Client: My target is the ABC-type transport auxiliary lipoprotein component domain-containing protein from Burkholderiales: MTTRLCLSLGAALALAACSALPDKPTRPVAYDFGSSVSAVVSAQTVTAQAPIALGDIETAGVSDTAAVSYRLQYSDAQQLRPYAMARWTLPPAQLVRQRVREVLAERRPIVDVDDLLAQQRTEGRRPRLLRLQLEEFSQVFASPGQSEGVLRLRATLVENTPLGDSFVGQRLFAVRQPAASADAAGGVQALAAATDAAAAQIDAWLVQLAPTGMVKP

My starting design is a 68-residue minibinder: GARVVADRATRNEAYRAMGRHAREFARREGESARSRFRYDRERDRRTGRIRYNVYQYDSPAAFARAAQ

Predicted complex (target, then binder):
């Protein structure tokens, strides 16, 4: 009788021993641009300017991965490196698009390209199309302790006319922002700040390209 | 008038070609490329294929006249 109780206890202890913990996997820190707190309600901008359609952001020589990229300009200027323990929550082009949309929406409605296809069927006049190409998005080290977030964003504004899509303007927005620290967190902070600055410059540029007839009596 | 400066199979290719031509024009001429370039979707009557033609206009006035 006592022998079977000892076997039951031995089986329970063996099951508990099989629960030995494996080594914890190392996980990269996931970054985005952080929340933007604005006192300006985006719906208020409908009365200020005509809508803009925002196209997809293309990449040109920028990885479409979520890697947080850096460059050691002082030693390996031609090498783009990923941080091992840091990543973006989304590919950089998508994060940039989201932030540009947020900033531009403060002054005018932003329409997605897919919505433009539906609008074509209604014979309504289409908004001007803003297309963005992300050409650079990395932290650049001038020395081991000094770096900047570097963004290059090429914007093209196109207008739908009876003759098709007409060129309105194109401009390169090149922004550098200092990183507060010589690590991924500093690079992320600097790239987010560079994105905000580029978005503000795009907004001002769109104002400059707005039809001058808006100053009517 | 206008002349065709590029011929592409897709809208995105025509859009890129238009941007390159406009940028080169502005650099070369020192003038704005606004009201100088467009692209349009056209069907080739012989082959039935869809093409996207990029046009360059001689002047903003030529562009404005064509748009009326």
């Amino acid at each position: 009788m006592t022998t079977r109780l000892c076997l039951s206890l031995g089986a329970a202890l063996a099951l508990a021993a099989c629960s030995a913990l494996p080594d914890k996997p190392t996980r990269p820190v996931a970054y985005d641009f952080g929340s933007s707190v604005s006192a300006v309600v985006s719906a208020q901008t409908v009365t200020a300017q005509a809508p803009i359609a925002l196209g997809d952001i293309e990449t040109a020589g920028v990885s479409d991965t979520a890697a947080v990229s850096y460059r050691l300009q002082y030693s390996d200027a031609q090498q783009l490196r990923p941080y091992a323990m840091a990543r973006w929550t989304l590919p950089p082009a998508q994060l940039v698009r989201q932030r540009v949309r947020e900033v531009l929406a403060e002054r005018r409605p932003i329409v997605d390209v897919d919505d433009l296809l539906a609008q074509q069927r209604t014979e309504g006049r289409r908004p001007r199309l803003l297309r963005l190409q992300l050409e650079e998005f990395s932290q650049v080290f001038a020395s081991p302790g000094q770096s900047e977030g570097v963004l290059r964003l090429r914007a093209t504004l196109v207008e739908n006319t009876p003759l098709g899509d007409s060129f309105v303007g194109q401009r390169l927005f090149a922004v550098r922002q200092p990183a507060a620290s010589a690590d991924a967190a500093g690079g992320v902070q600097a790239l987010a700040a560079a994105t905000d600055a580029a978005a503000a410059q795009i907004d001002a540029w769109l104002v400059q390209l707005a039809p001058t007839g808006m100053v009517k009596p | 008038g206008a002349r065709v400066v590029a011929d592409r199979a897709t809208r995105n290719e025509a859009y890129r070609a238009m941007g390159r031509h406009a940028r080169e024009f502005a650099r070369r001429e020192g003038e704005s490329a606004r009201s100088r370039f467009r692209y349009d979707r056209e069907r080739d009557r012989r082959t039935g294929r869809i093409r996207y033609n990029v046009y360059q206009y001689d002047s903003p006035a030529a562009f404005a006249r064509a748009a009326q």

How does it sit on the target?

Consultant: Every structure and change in binding described here is computed, not measured. The binder's second strand pairs with a target strand, F37 and Y39 making backbone hydrogen bonds to target F167 and D165. Its first helix lies across the neighboring sheet, where R11 and R16 form salt bridges with target D165 and E58. Each mutant is compared with the template, the best design so far.

Client: What does N12→Y do in the first helix?

Consultant: This mutant is expected to be a weaker binder. N12 hydrogen-bonds to target R131, and a bulky ring may suit that spot poorly, but the mutant's placement is too uncertain to tell.

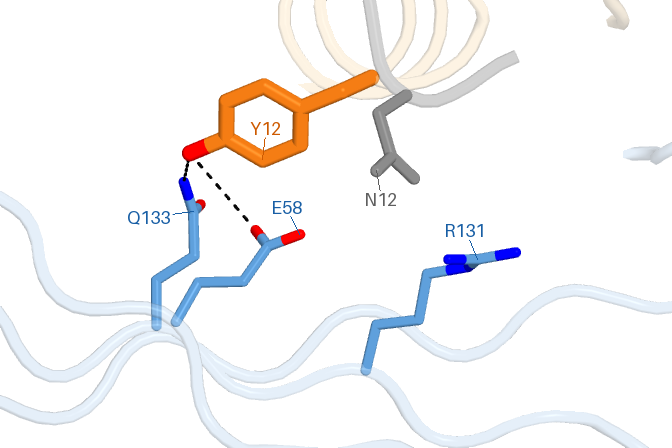
N12→Y, with the old side chain gray, the new one orange, and target E58, R131 and Q133 blue. These views use one predicted model apiece and draw its polar contacts as dashes; the text follows the consensus of the predictions, so the two can differ.

Client: And S35→V, in the loop before the second strand?

Consultant: Expect a much weaker binder. S35 only grazes target F167, and the mutant has no reliable docked position, so the contacts leave this loss unexplained.

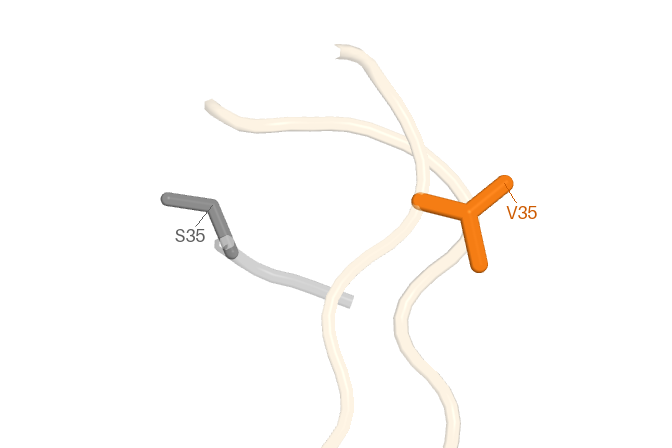
S35→V laid onto the template's pose, with no target residue near enough to draw.

Client: What about Y15→Q in the first helix?

Consultant: It is expected to be a far weaker binder. Y15 rests against target R131, T156 and V158 and hydrogen-bonds to T156. The mutant cannot be placed confidently, but polar glutamine probably replaces the ring's nonpolar surface poorly.

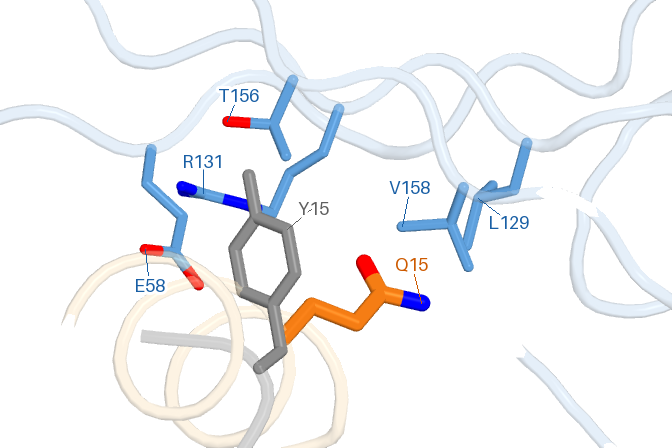
Y15→Q among target E58, L129, R131, T156 and V158.

Client: And Y15→L?

Consultant: This one is expected to be a stronger binder and becomes the template. Leucine keeps the packing against target R131 and T156, giving up V158 and the hydrogen bond, which suggests that nonpolar fit matters more than the hydroxyl. Elsewhere, binder A67 meets target L163, while binder N12 loses its bond to target R131 and binder R16 approaches that like charge.

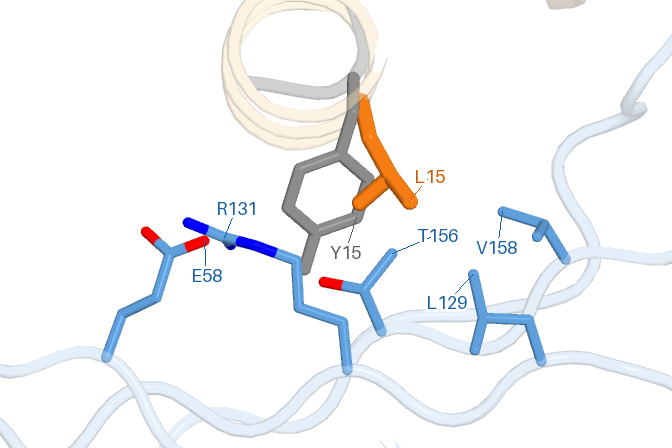
Y15→L among target E58, L129, R131, T156 and V158.

Client: How does D40→H fare in the second strand?

Consultant: A much weaker binder is expected. D40 touches target L163 and G164, whereas histidine keeps only L163. That target leucine also loses its backbone hydrogen bond from binder R38 and its contact with binder A67, so the substitution may unsettle the grip on this turn.

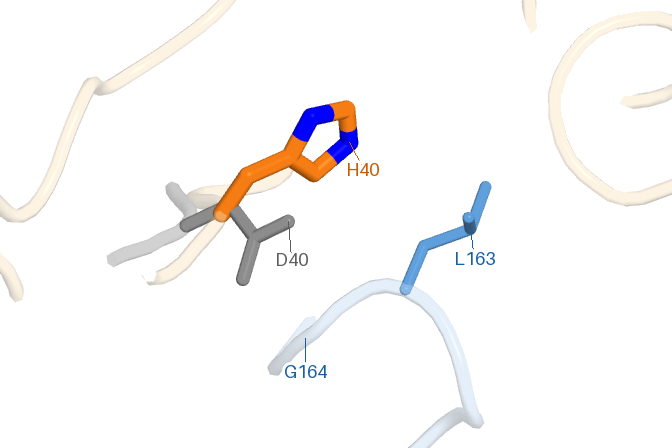
D40→H beside target L163 and G164.

Client: What of F63→M in the second helix?

Consultant: That is expected to be a far weaker binder. F63 lies against target S166. No dependable pose emerges with methionine; perhaps the rigid ring supplies support that a flexible chain cannot.

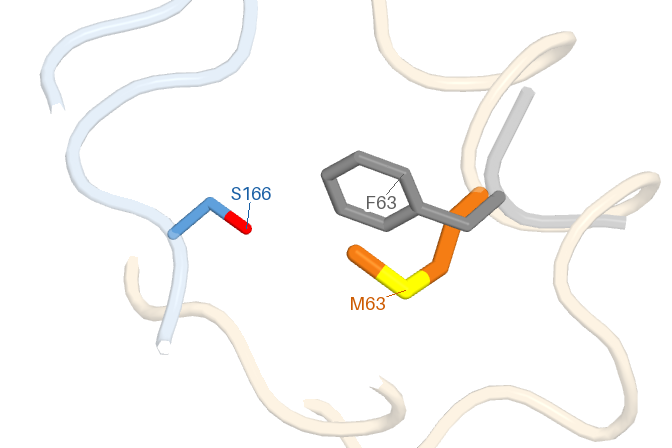
F63→M laid onto the template's pose, beside target S166.

Client: And A22→S in the first helix?

Consultant: The expectation is a much weaker binder. A22 sets its methyl against target F167. A hydroxyl may be unwelcome beside that nonpolar ring, though the mutant's own contacts are uncertain.

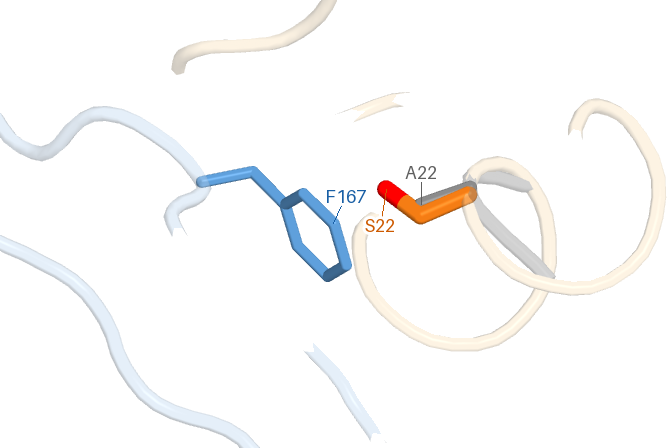
A22→S laid onto the template's pose, beside target F167.

Client: What happens with R16→K, in the same helix?

Consultant: It is expected to be about as strong a binder, so R16 stays. Like arginine, lysine forms the salt bridge with target E58 and lies against positively charged target R131. Either cation appears to serve.

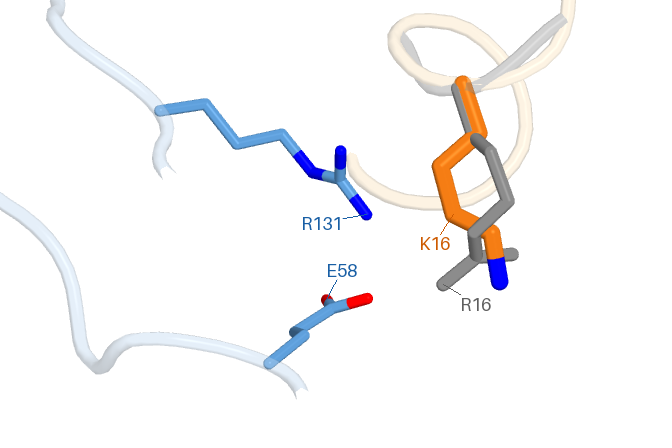
R16→K with target E58 and R131.

Client: And Y39→V in the second strand?

Consultant: A stronger binder is expected, making this the new template. Valine keeps the backbone hydrogen bond to target D165 but drops tyrosine's side-chain contacts there. Its branched shape favors strands, which may help. Nearby contacts shift too: binder N12 regains its bond to target R131, and binder L15 reaches target D165. Binder R38 trades its target S166 contact and L163 hydrogen bond for packing against G164, from which binder D40 eases away.

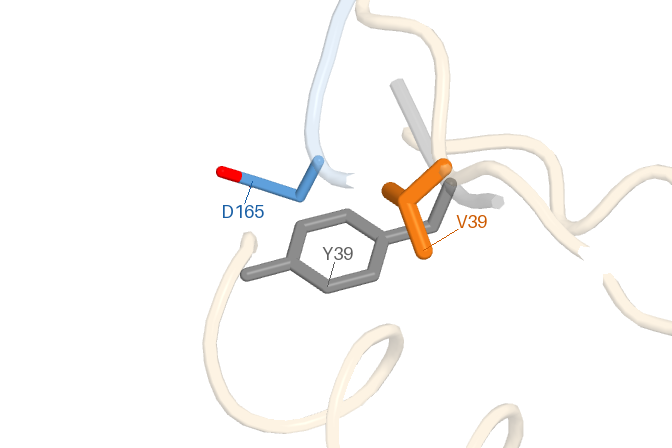
Y39→V beside target D165.

Client: What does L15→V do?

Consultant: It is expected to make a much weaker binder. In this template, L15 spans target R131, V158 and D165, while valine reaches only R131. It seems too short here, and its branching also suits a helix less well.

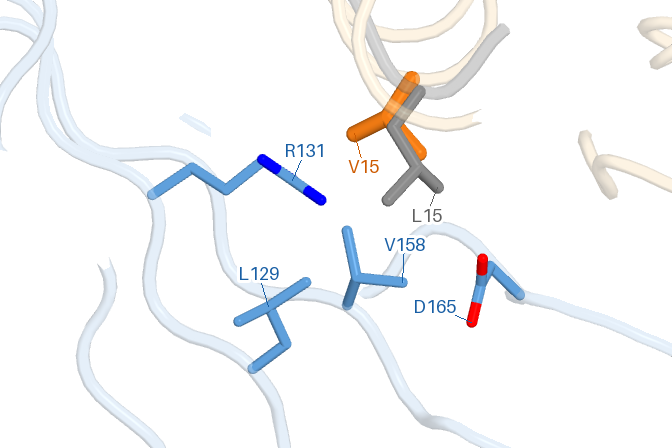
L15→V among target L129, R131, V158 and D165.

Client: How about A22→W?

Consultant: Expect a far weaker binder. The mutant has no trustworthy placement, but tryptophan probably cannot fit where alanine meets target F167.

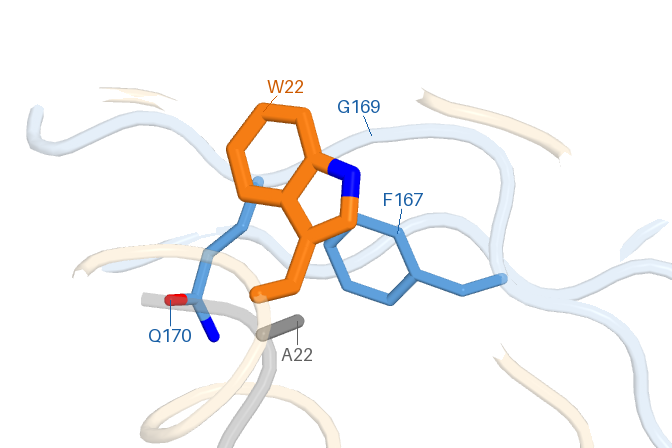
A22→W near target F167, G169 and Q170.

Client: And A22→L?

Consultant: This too is expected to be a much weaker binder, again with an uncertain pose. Taken with serine and tryptophan, it suggests that the space against target F167 needs a side chain both small and nonpolar.

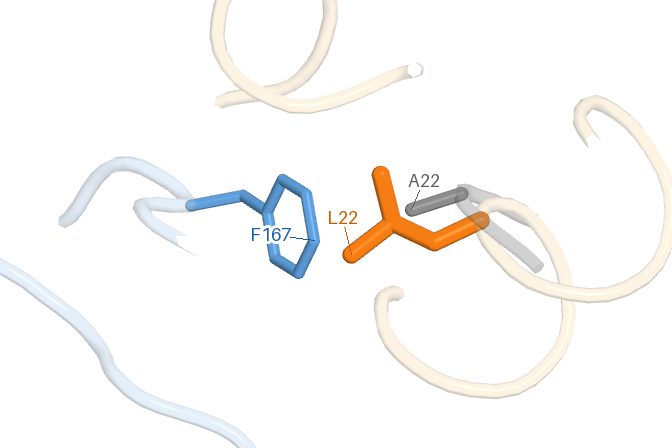
A22→L beside target F167.

Client: What about A33→L in the loop?

Consultant: A far weaker binder is expected. Binder A33 also nestles against target F167. Leucine may crowd that ring, although the prediction does not settle where this mutant sits.

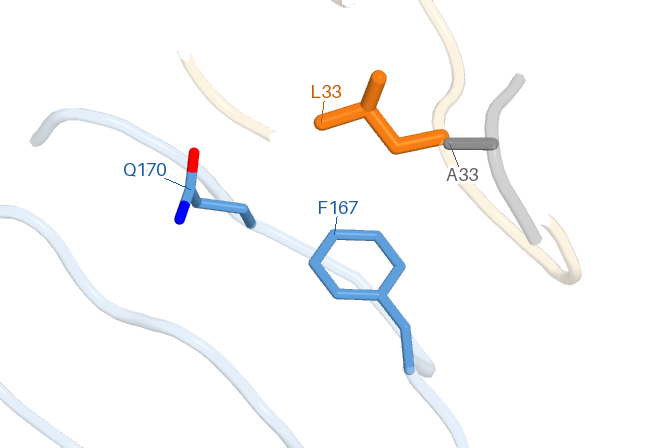
A33→L near target F167 and Q170.

Client: And F63→S?

Consultant: The mutant is expected to be a much weaker binder. Serine removes the ring that meets target S166, and no reliable pose results. Since methionine also loses heavily, phenylalanine's shape may matter, either at the interface or within the binder's fold.

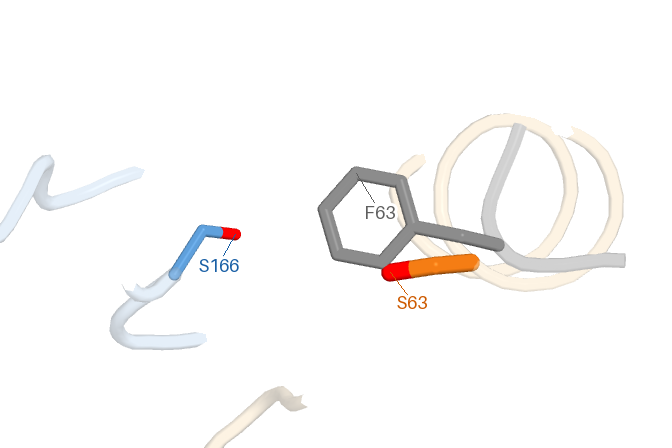
F63→S laid onto the template's pose, beside target S166.

Client: What does R34→N do in the loop?

Consultant: It is expected to be a weaker binder. R34 leans on target V168 while sitting near the like charge of target R128. Asparagine removes that charge pairing but only brushes target F167 and V168, so relieving the apparent repulsion brings no net benefit.

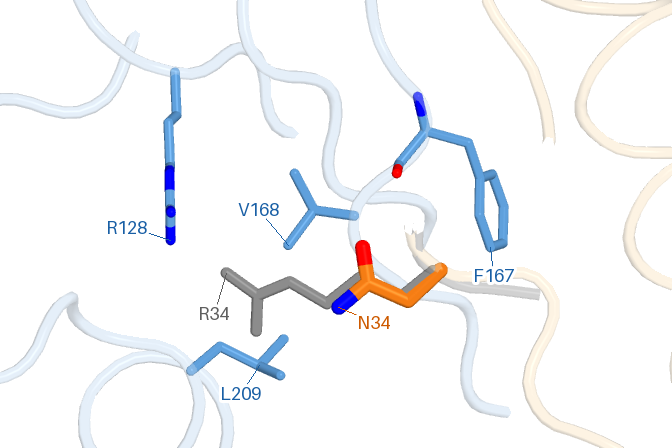
R34→N with target R128, F167, V168 and L209.

Client: And D40→R?

Consultant: This is expected to be a stronger binder, and it becomes the template. D40 by now hardly reaches target L163 and G164, while arginine packs against L163, plausibly through its long, flexible stem. Histidine also touches L163 in its earlier background yet fares badly, so that contact alone does not explain the gain; shape or charge may contribute.

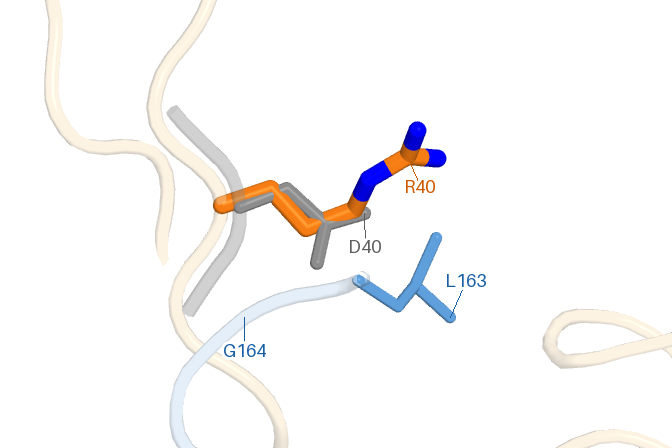
D40→R beside target L163 and G164.

Client: How does R34→A compare?

Consultant: Expect a binder of similar strength, so the template keeps R34. Alanine sheds both the packing against target V168 and the charge near target R128, just skimming F167 and V168. Asparagine has the same contacts in the previous template, so lost packing alone cannot account for its setback.

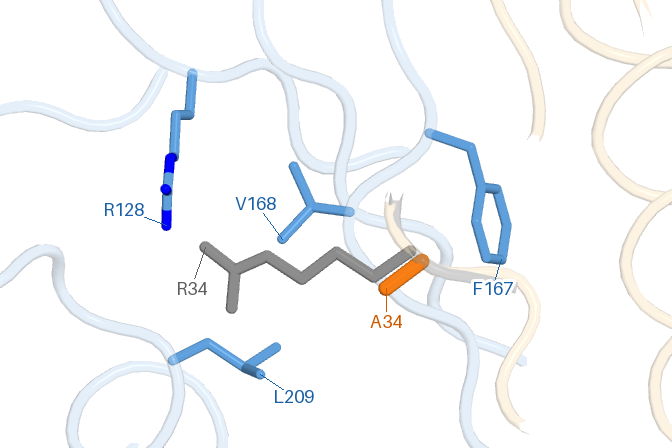
R34→A with target R128, F167, V168 and L209.

Client: And M18→L in the first helix?

Consultant: It is expected to be neither a stronger nor a weaker binder, and M18 stays. Methionine touches target V158 and F167, while leucine keeps only F167, which appears sufficient here.

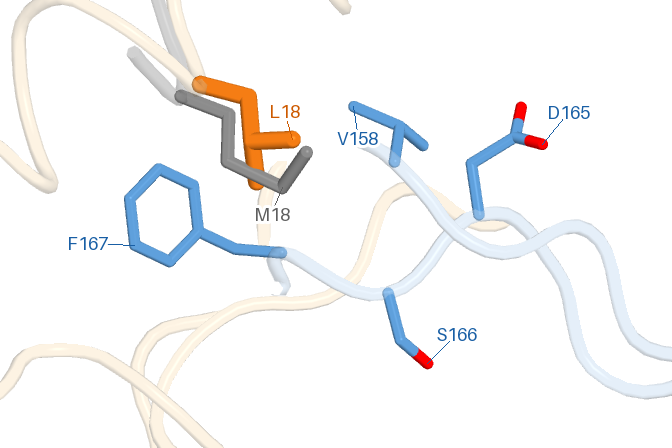
M18→L near target V158, D165, S166 and F167.

Client: Which design comes out best overall?

Consultant: The one carrying Y15→L/Y39→V/D40→R. It is expected to be a much stronger binder than the start, and its interface is confidently predicted. Its sequence is: GARVVADRATRNEALRAMGRHAREFARREGESARSRFRVRRERDRRTGRIRYNVYQYDSPAAFARAAQ

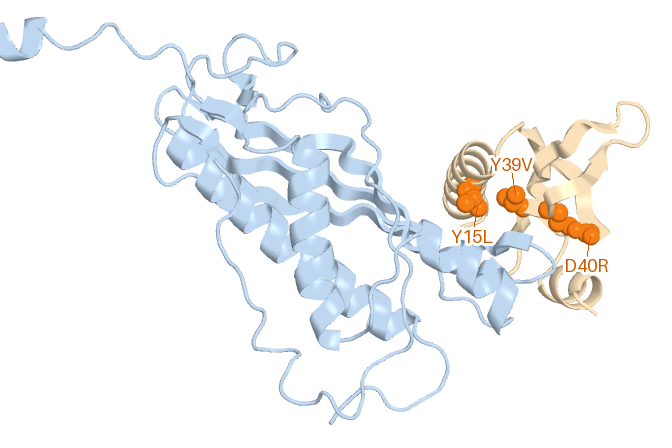
The final complex, with the target pale blue, the binder pale orange, and side chains that differ from the start as orange spheres.

Client: So what does this target want from a binder?

Consultant: The predictions favor a strand paired through binder positions 37 and 39 with target F167 and D165, with valine preferred to tyrosine at 39. Around target F167 they favor close nonpolar packing: alanine at binder positions 22 and 33, and methionine or leucine at 18. Among the residues compared, leucine does best at 15, against target R131, V158 and D165; arginine at 40, against target L163; and phenylalanine at 63, against target S166.

Either arginine or lysine at 16 can pair with target E58. Binder R11 keeps its salt bridge to target D165, and binder R23 its hydrogen bond to target Q170, though no substitution tests either.

The predictions argue against bulk at 22 or 33, serine at 22, glutamine or valine at 15, and giving up the ring at 63. They also disfavor tyrosine at 12, asparagine at 34, valine at 35 and histidine at 40, for reasons the contacts explain only partly or not at all.